# Redesigning a minibinder against a Nocardiopsis inositol monophosphatase family protein

Target, an inositol monophosphatase family protein from Nocardiopsis (possibly one domain): PPRPAPPGRGVLTDNTPGPEGIARRVGDRFGYGGYLESGSISLKLCLVAEGSAHLFVKDVPVRDWDVAAPALVLEEVGGLVTRLDGSPFDYRGPYEHTGLVGAADPAACRAVSDWLGC

Starting minibinder: MSLIDEFAKASSRDEFRESIEQLKASAKKRGRPRLLRVLKFFEFAIDGIDDDEEARKMFRIFARVLRRVAEAEQ

Structure prediction before any mutation:
Amino acid sequence: PPRPAPPGRGVLTDNTPGPEGIARRVGDRFGYGGYLESGSISLKLCLVAEGSAHLFVKDVPVRDWDVAAPALVLEEVGGLVTRLDGSPFDYRGPYEHTGLVGAADPAACRAVSDWLGC
Amino acid sequence: MSLIDEFAKASSRDEFRESIEQLKASAKKRGRPRLLRVLKFFEFAIDGIDDDEEARKMFRIFARVLRRVAEAEQ
Repeated sequence: PPRPAPPGRGVLTDNTPGPEGIARRVGDRFGYGGYLESGSISLKLCLVAEGSAHLFVKDVPVRDWDVAAPALVLEEVGGLVTRLDGSPFDYRGPYEHTGLVGAADPAACRAVSDWLGC
Repeated sequence: MSLIDEFAKASSRDEFRESIEQLKASAKKRGRPRLLRVLKFFEFAIDGIDDDEEARKMFRIFARVLRRVAEAEQ
């Protein structure tokens, strides 16, 4: 089932020591007060899937094949991964996209994408 | 102790791979296709982690994901 972030205590994950760029903006807007540093896209999506984090958002180019398997993992536990604009990864092309949103609660994916205006 | 609990105790790549094979066999026998798919991904993902200490951290993360998938698949 979906796992909504607790108000004010949601945990973001990204690859910097503290939230920067889009992660900081989203964290400030939606009240994500926690943060976990981790390296790869696969690791960060697994952290969301297992419950240590609630949200991973990135606005750098990503490729379908780097996202496909970890997205399936997150979806198997009730989460969701979308493109930054909220559209699904359908893996039929284009094969490179600007960013992604991965969340323990699918509603968070839509909220972030709506706010970003993509 | 469940097979997932034994998996969580893996301390080396060889132990991880042995546990993965046992879990895959159990998932196939019990008709757990979601669990099997996640196990195959973890097997692939761990081969991409060169550092043994990072891999060991991932074993524990993977175990927690596996428990959630097993609960969801029932």

Nothing here was measured; every structure and outcome is a computed prediction.

## Round 1

As a result of p.Val65Ile, predicted affinity held roughly steady. Val65, on the binder's fourth helix, rested against target Ala49 and Glu50. With an extra carbon, isoleucine also reached target Cys46 and Val73, but the wider contact brought no clear benefit, and the starting design remained the parent sequence.

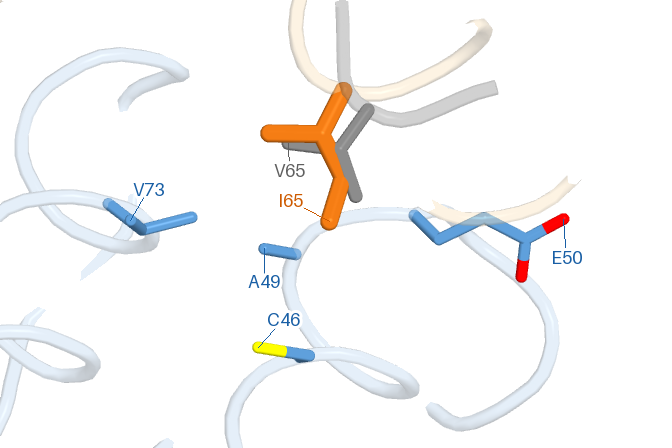
Binder p.Val65Ile beside target Cys46, Ala49, Glu50 and Val73, with the old side chain gray, the new one orange and target residues blue. Each close-up shows one of several predicted models, with close polar atoms joined by dashes; the text follows the consensus of the predictions, so the two can differ.

## Round 2

Computed against the parent sequence, p.Phe42Leu/p.Ile61Pro/p.Arg68Ile was negative for binding and was dropped. No reliable complex emerged. Ile61 had lain against target Cys46, Leu47 and Glu50, and a proline there could have distorted helix 4. Isoleucine also could not reproduce Arg68's hydrogen bond to the target's Glu50 backbone, while Phe42 had only grazed the target.

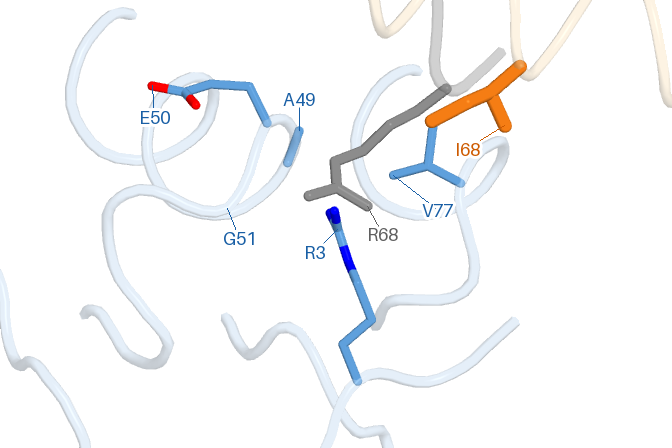
Binder p.Arg68Ile near target Arg3, Ala49, Glu50, Gly51 and Val77.

## Round 3

The p.Arg34Ala/p.Phe41Leu/p.Met58Leu/p.Ile61Leu variant was modelled as detrimental and set aside. The model could not place it confidently. Alanine removed Arg34's salt bridge to target Glu76, a plausible cost. The three leucines also reshaped hydrophobic contacts, including Phe41's with target Cys46, Ala69, Pro70 and Val73, so no single change could be blamed.

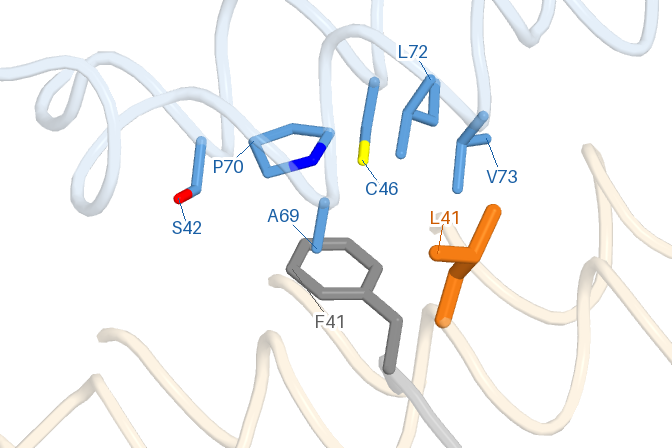
Binder p.Phe41Leu near target Cys46, Ala69, Pro70 and Val73.

## Round 4

With p.Arg34Pro/p.Phe62Lys applied, contact with the target was expected to weaken, and the parent sequence stayed. Again the binding mode was unresolved. Proline gave up the salt bridge from helix 3 to target Glu76, while lysine put a charge where Phe62 had brushed target Cys46, probably a poor setting for one.

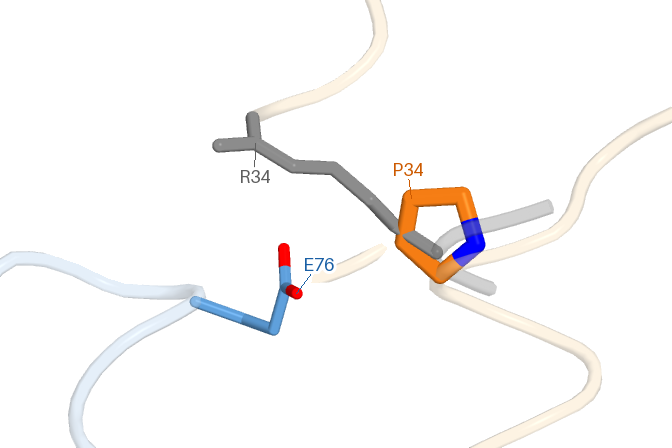
Binder p.Arg34Pro near target Glu76.

## Round 5

The change p.Met58Tyr/p.Arg68Tyr was predicted to disfavor complex formation and was not kept. Met58 had leaned on target Leu43, and Arg68 on target Arg3 and Glu50. Rigid rings may have fitted less well than these flexible chains, though there was no trustworthy arrangement to inspect.

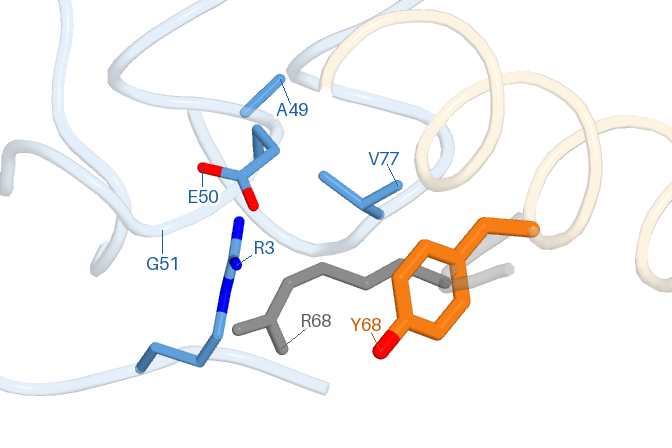
Binder p.Arg68Tyr near target Arg3, Ala49, Glu50 and Val77.

## Round 6

Given p.Phe42Leu/p.Phe44Leu/p.Ile61Val/p.Arg68Lys, predicted binding rose, and this became the parent sequence. The binder shifted on the target. Leu42 settled against target Val73, Leu44 just reached target Ala69, and Val61 added target Leu43 to its neighbors. Lys68 hydrogen-bonded to the target's Ala49 backbone and no longer crowded target Arg3, which may have eased repulsion between positive charges.

Elsewhere, binder Val38 met target Glu76, and binder Phe41 exchanged target Ala69 and Pro70 for Leu72. The credit belonged to the four changes together.

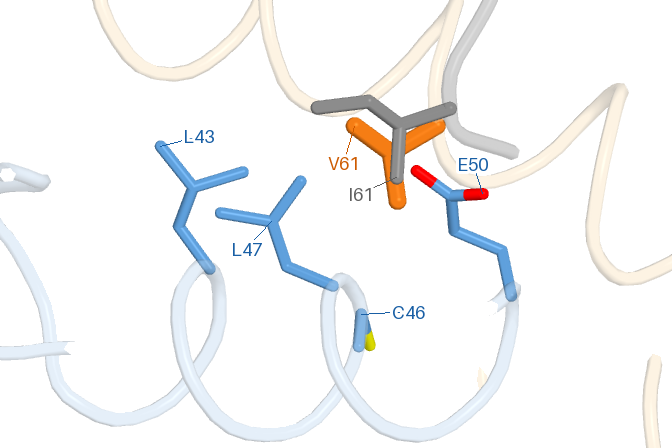
Binder p.Ile61Val among target Leu43, Cys46, Leu47 and Glu50.

## Round 7

Following p.Lys57Met/p.Met58Glu/p.Arg64Ser, predicted affinity decreased sharply, so the parent sequence stood. No dependable complex formed in the model. Lys57 had only skimmed target Leu43, but Met58 had covered target Ser42, Leu43 and Cys46, a largely nonpolar patch unlikely to suit glutamate. Serine also forfeited Arg64's salt bridge to target Glu50.

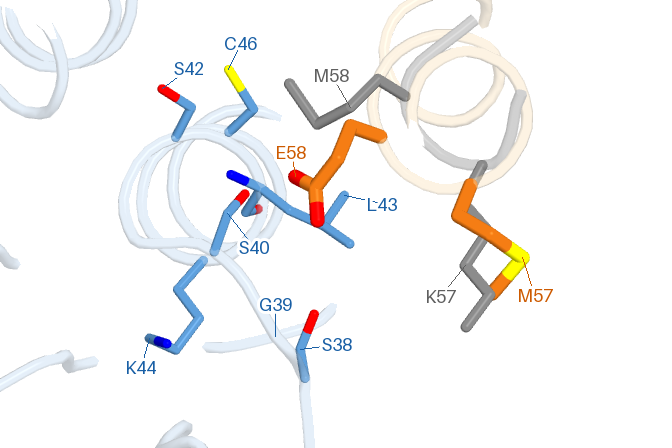
Binder p.Met58Glu and p.Lys57Met, laid onto the earlier design's pose, near target Ser40, Ser42, Leu43 and Cys46.

## Round 8

Compared with the parent sequence, p.Ala72Met was computed as positive for binding and was carried forward. Ala72, near the end of helix 4, had made no lasting contact, whereas methionine reached target Val77. That added hydrophobic contact apparently outweighed the loss of binder Arg34's hydrogen bond to the target's Glu76 backbone.

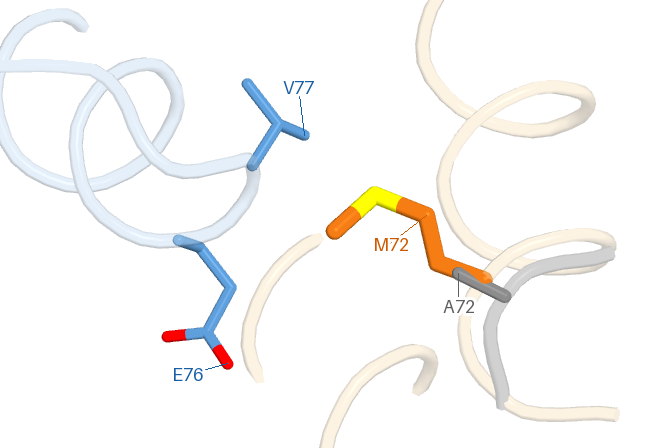
Binder p.Ala72Met beside target Glu76 and Val77.

## Round 9

For p.Arg34Trp/p.Lys68Arg, the modelled verdict was strongly detrimental, and the variant was discarded. Trp34 touched target Val73 and Glu76 but could not form a salt bridge. Arg68 lost lysine's hydrogen bond to target Ala49 and returned alongside target Arg3. The binder moved, and its Arg37 also lost a bridge to Glu76, so poorer electrostatics at both ends offered a reasonable explanation.

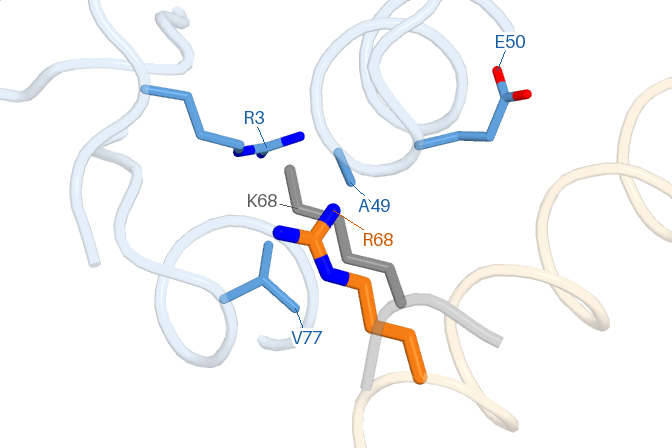
Binder p.Lys68Arg near target Arg3, Ala49, Glu50 and Val77.

## Round 10

With p.Ala45Leu/p.Met58Trp in place, contact with the target was predicted to weaken greatly, leaving the parent sequence unchanged. Leu45 pressed on target Ala69 and Pro70, which alanine had hardly reached, and Trp58 kept methionine's contacts with target Ser42 and Leu43. However, binder Glu54 lost both hydrogen bonds to target Ser40, perhaps displaced by the bulky indole one turn away.

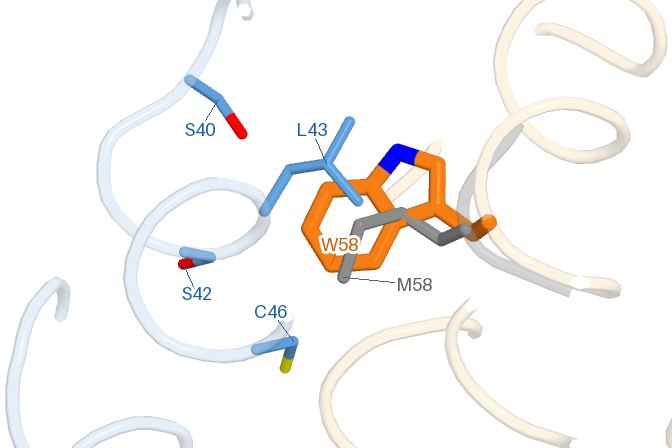
Binder p.Met58Trp near target Ser40, Ser42, Leu43 and Cys46.

## Round 11

The combination p.Arg37Asn/p.Leu42Arg/p.Glu54Lys was predicted to disfavor complex formation severely and was rejected. The model found no convincing placement, and each change had a possible cost. Asn37 lacked the charge to pair with target Glu76, Arg42 replaced a hydrophobic partner of target Val73, and Lys54 could not accept hydrogen bonds from target Ser40 as glutamate had.

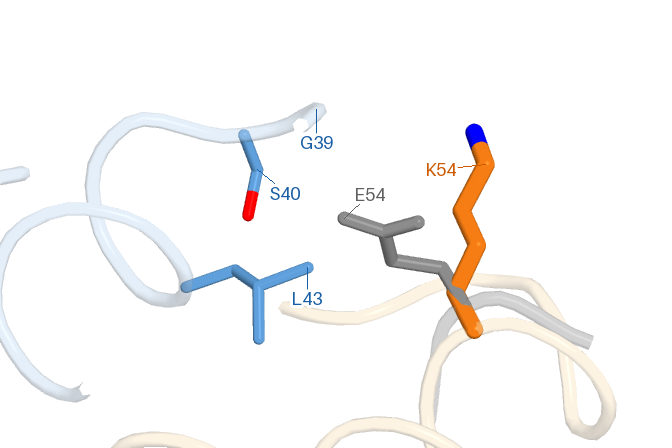
Binder p.Glu54Lys, laid onto the earlier design's pose, near target Gly39, Ser40 and Leu43.

## Round 12

Given p.Phe62Arg alone, predicted binding dropped steeply, and the parent sequence was retained. Phe62 had sat against target Cys46, and with arginine the complex became uncertain. As with the earlier lysine, a charge seemed unwelcome here, whether at the interface or within the binder's own packing.

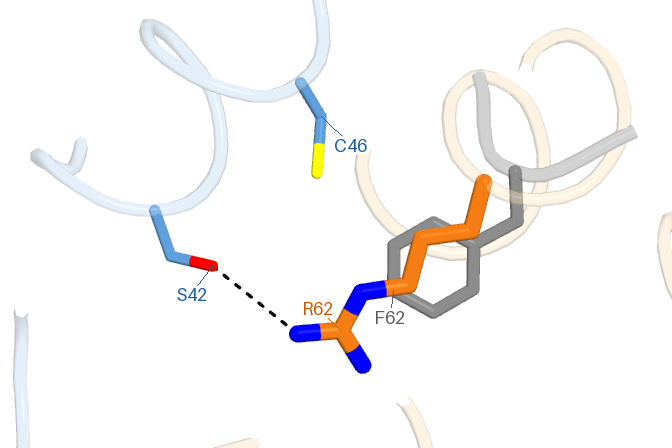
Binder p.Phe62Arg near target Ser42 and Cys46.

## Round 13

As a result of p.Asp5Glu/p.Ala45Ile/p.Val65Ile, predicted affinity increased, giving a new parent sequence. Position 5, on helix 1, stayed clear of the target. Ile45 turned a glancing contact with target Ala69 and Pro70 into firm packing, and Ile65 spread from target Glu50 to Cys46, Ala49 and Val73. Binder Lys68 also gained target Val77, while a few other contacts lapsed.

Fuller hydrophobic packing probably helped. Since Ile65 alone had been neutral in round 1, the gain may have depended on its companions or the altered background.

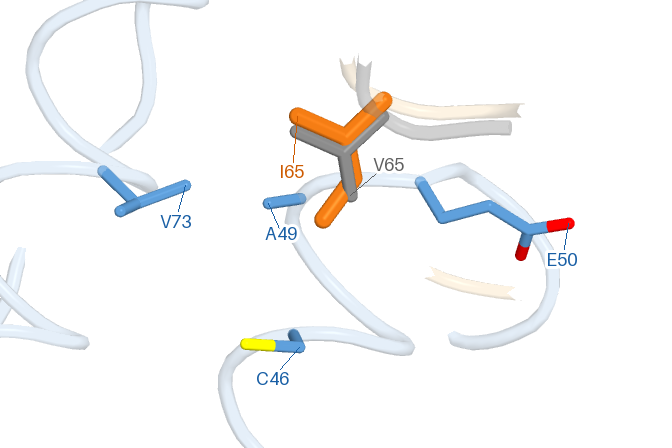
Binder p.Val65Ile among target Cys46, Ala49, Glu50 and Val73.

## Round 14

Set against the parent sequence, p.Val38Arg/p.Phe41Met/p.Ile45Val/p.Lys68Leu was computed as strongly negative for binding and was abandoned. Arg38 added a salt bridge to target Glu76, Met41 traded target Val73 for Glu76, and Val45 added target Cys46. Leu68 kept target Val77 but lost the hydrogen bond to Ala49, and binder Glu54 lost one to target Ser40. Those losses may have mattered, but the contacts did not explain so large a fall.

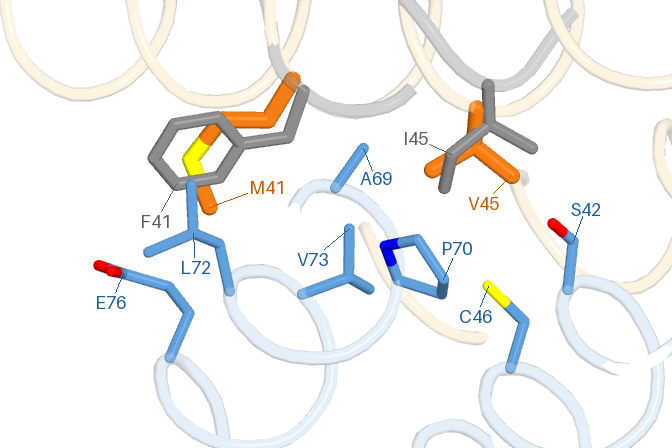
Binder p.Ile45Val and p.Phe41Met near target Cys46, Ala69, Pro70, Leu72, Val73 and Glu76.

## Round 15

Modelling of p.Arg37Lys/p.Leu44Arg/p.Phe62Val returned a detrimental verdict, so it went no further. Lys37 preserved the salt bridge to target Glu76, and Arg44 brushed target Ala69 as leucine had. Val62 lost phenylalanine's light touch on target Cys46. These small differences left the cause unclear.

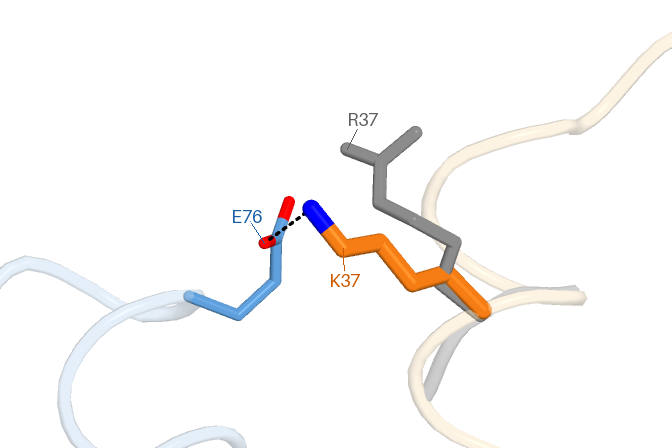
Binder p.Arg37Lys beside target Glu76.

## Round 16

When p.Val38Ala/p.Phe62Ile/p.Arg64Ala was applied, contact with the target was expected to weaken markedly, and the parent sequence held. Ala38 fell short of target Glu76, and Ile62 of target Cys46. Ala64 still touched target Glu50, but without the salt bridge. All three changes removed an interaction, and the losses may have added up.

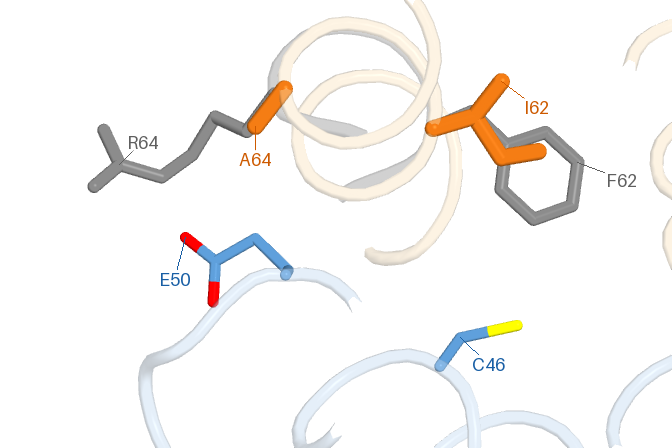
Binder p.Arg64Ala and p.Phe62Ile near target Cys46 and Glu50.

## Round 17

The change p.Phe41Ala/p.Ile49Glu was predicted to favor complex formation and was adopted. Ala41 gave up the ring's contacts with target Leu72 and Val73 and met target Ala69 instead. Glu49, in a binder loop, just reached target Ser40, where isoleucine had made no stable contact. Binder Arg34, Val61 and Phe62 gained packing on target Glu76, Leu43 and Cys46 respectively, although Met58 lost Cys46. Removing the ring may have let the helices seat better, but neither change was tested alone.

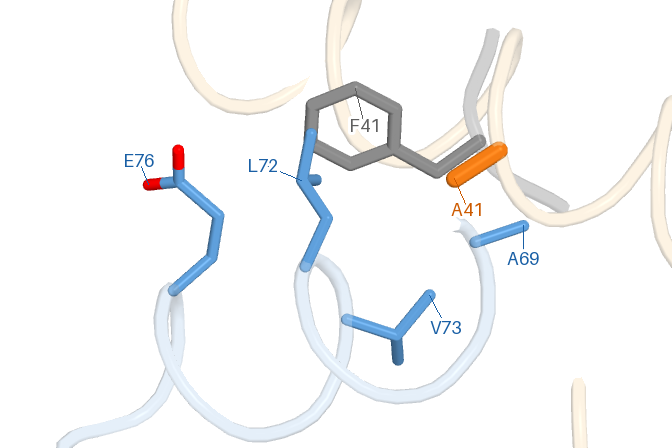
Binder p.Phe41Ala near target Ala69, Leu72, Val73 and Glu76.

## What the predictions favor

The best design combined the changes from rounds 6, 8, 13 and 17. It had a confidently modelled interface and was predicted to bind far better than the start.

Final minibinder: MSLIEEFAKASSRDEFRESIEQLKASAKKRGRPRLLRVLKALELIIDGEDDDEEARKMFRVFARILRKVAEMEQ

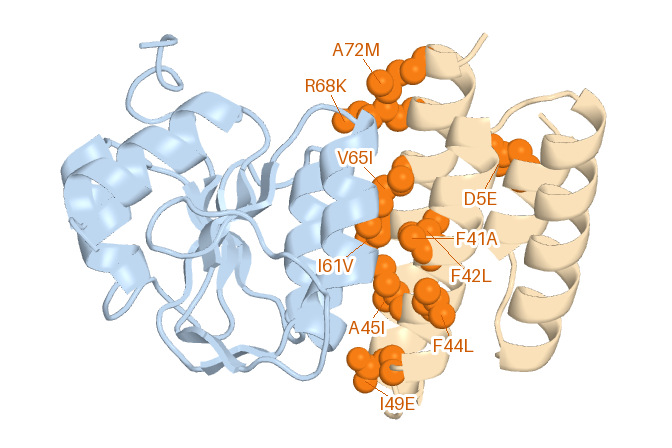
The final complex, with the target pale blue, the binder pale orange and side chains that differ from the start as orange spheres.

The predictions favor a hydrophobic face built from binder helices 3 and 4. Met58, Val61, Phe62 and Ile65 covered the target helix bearing Leu43 and Cys46, while Ala41, Leu42 and Ile45 met target Ala69, Pro70 and Val73. Met72 extended the face to target Val77, the only gain traced to a single change. Moderate aliphatic side chains suited most of these sites, with phenylalanine at 62 and alanine sufficient at 41.

Around that face, the model favors complementary polar groups: binder Arg34 and Arg37 for target Glu76, with Val38 packed alongside, and binder Arg64 for target Glu50. Binder Glu54 served the target's Ser40 loop, and Lys68 the target's Ala49 backbone.

The predictions argue against losing those salt bridges, placing charges at binder positions 42, 58 or 62, putting aromatic rings at 58, or introducing helical prolines. Lysine also looked preferable to arginine at 68, near target Arg3. Most of these warnings came from combined changes and remain inferences; only arginine at 62 was unfavorable in isolation.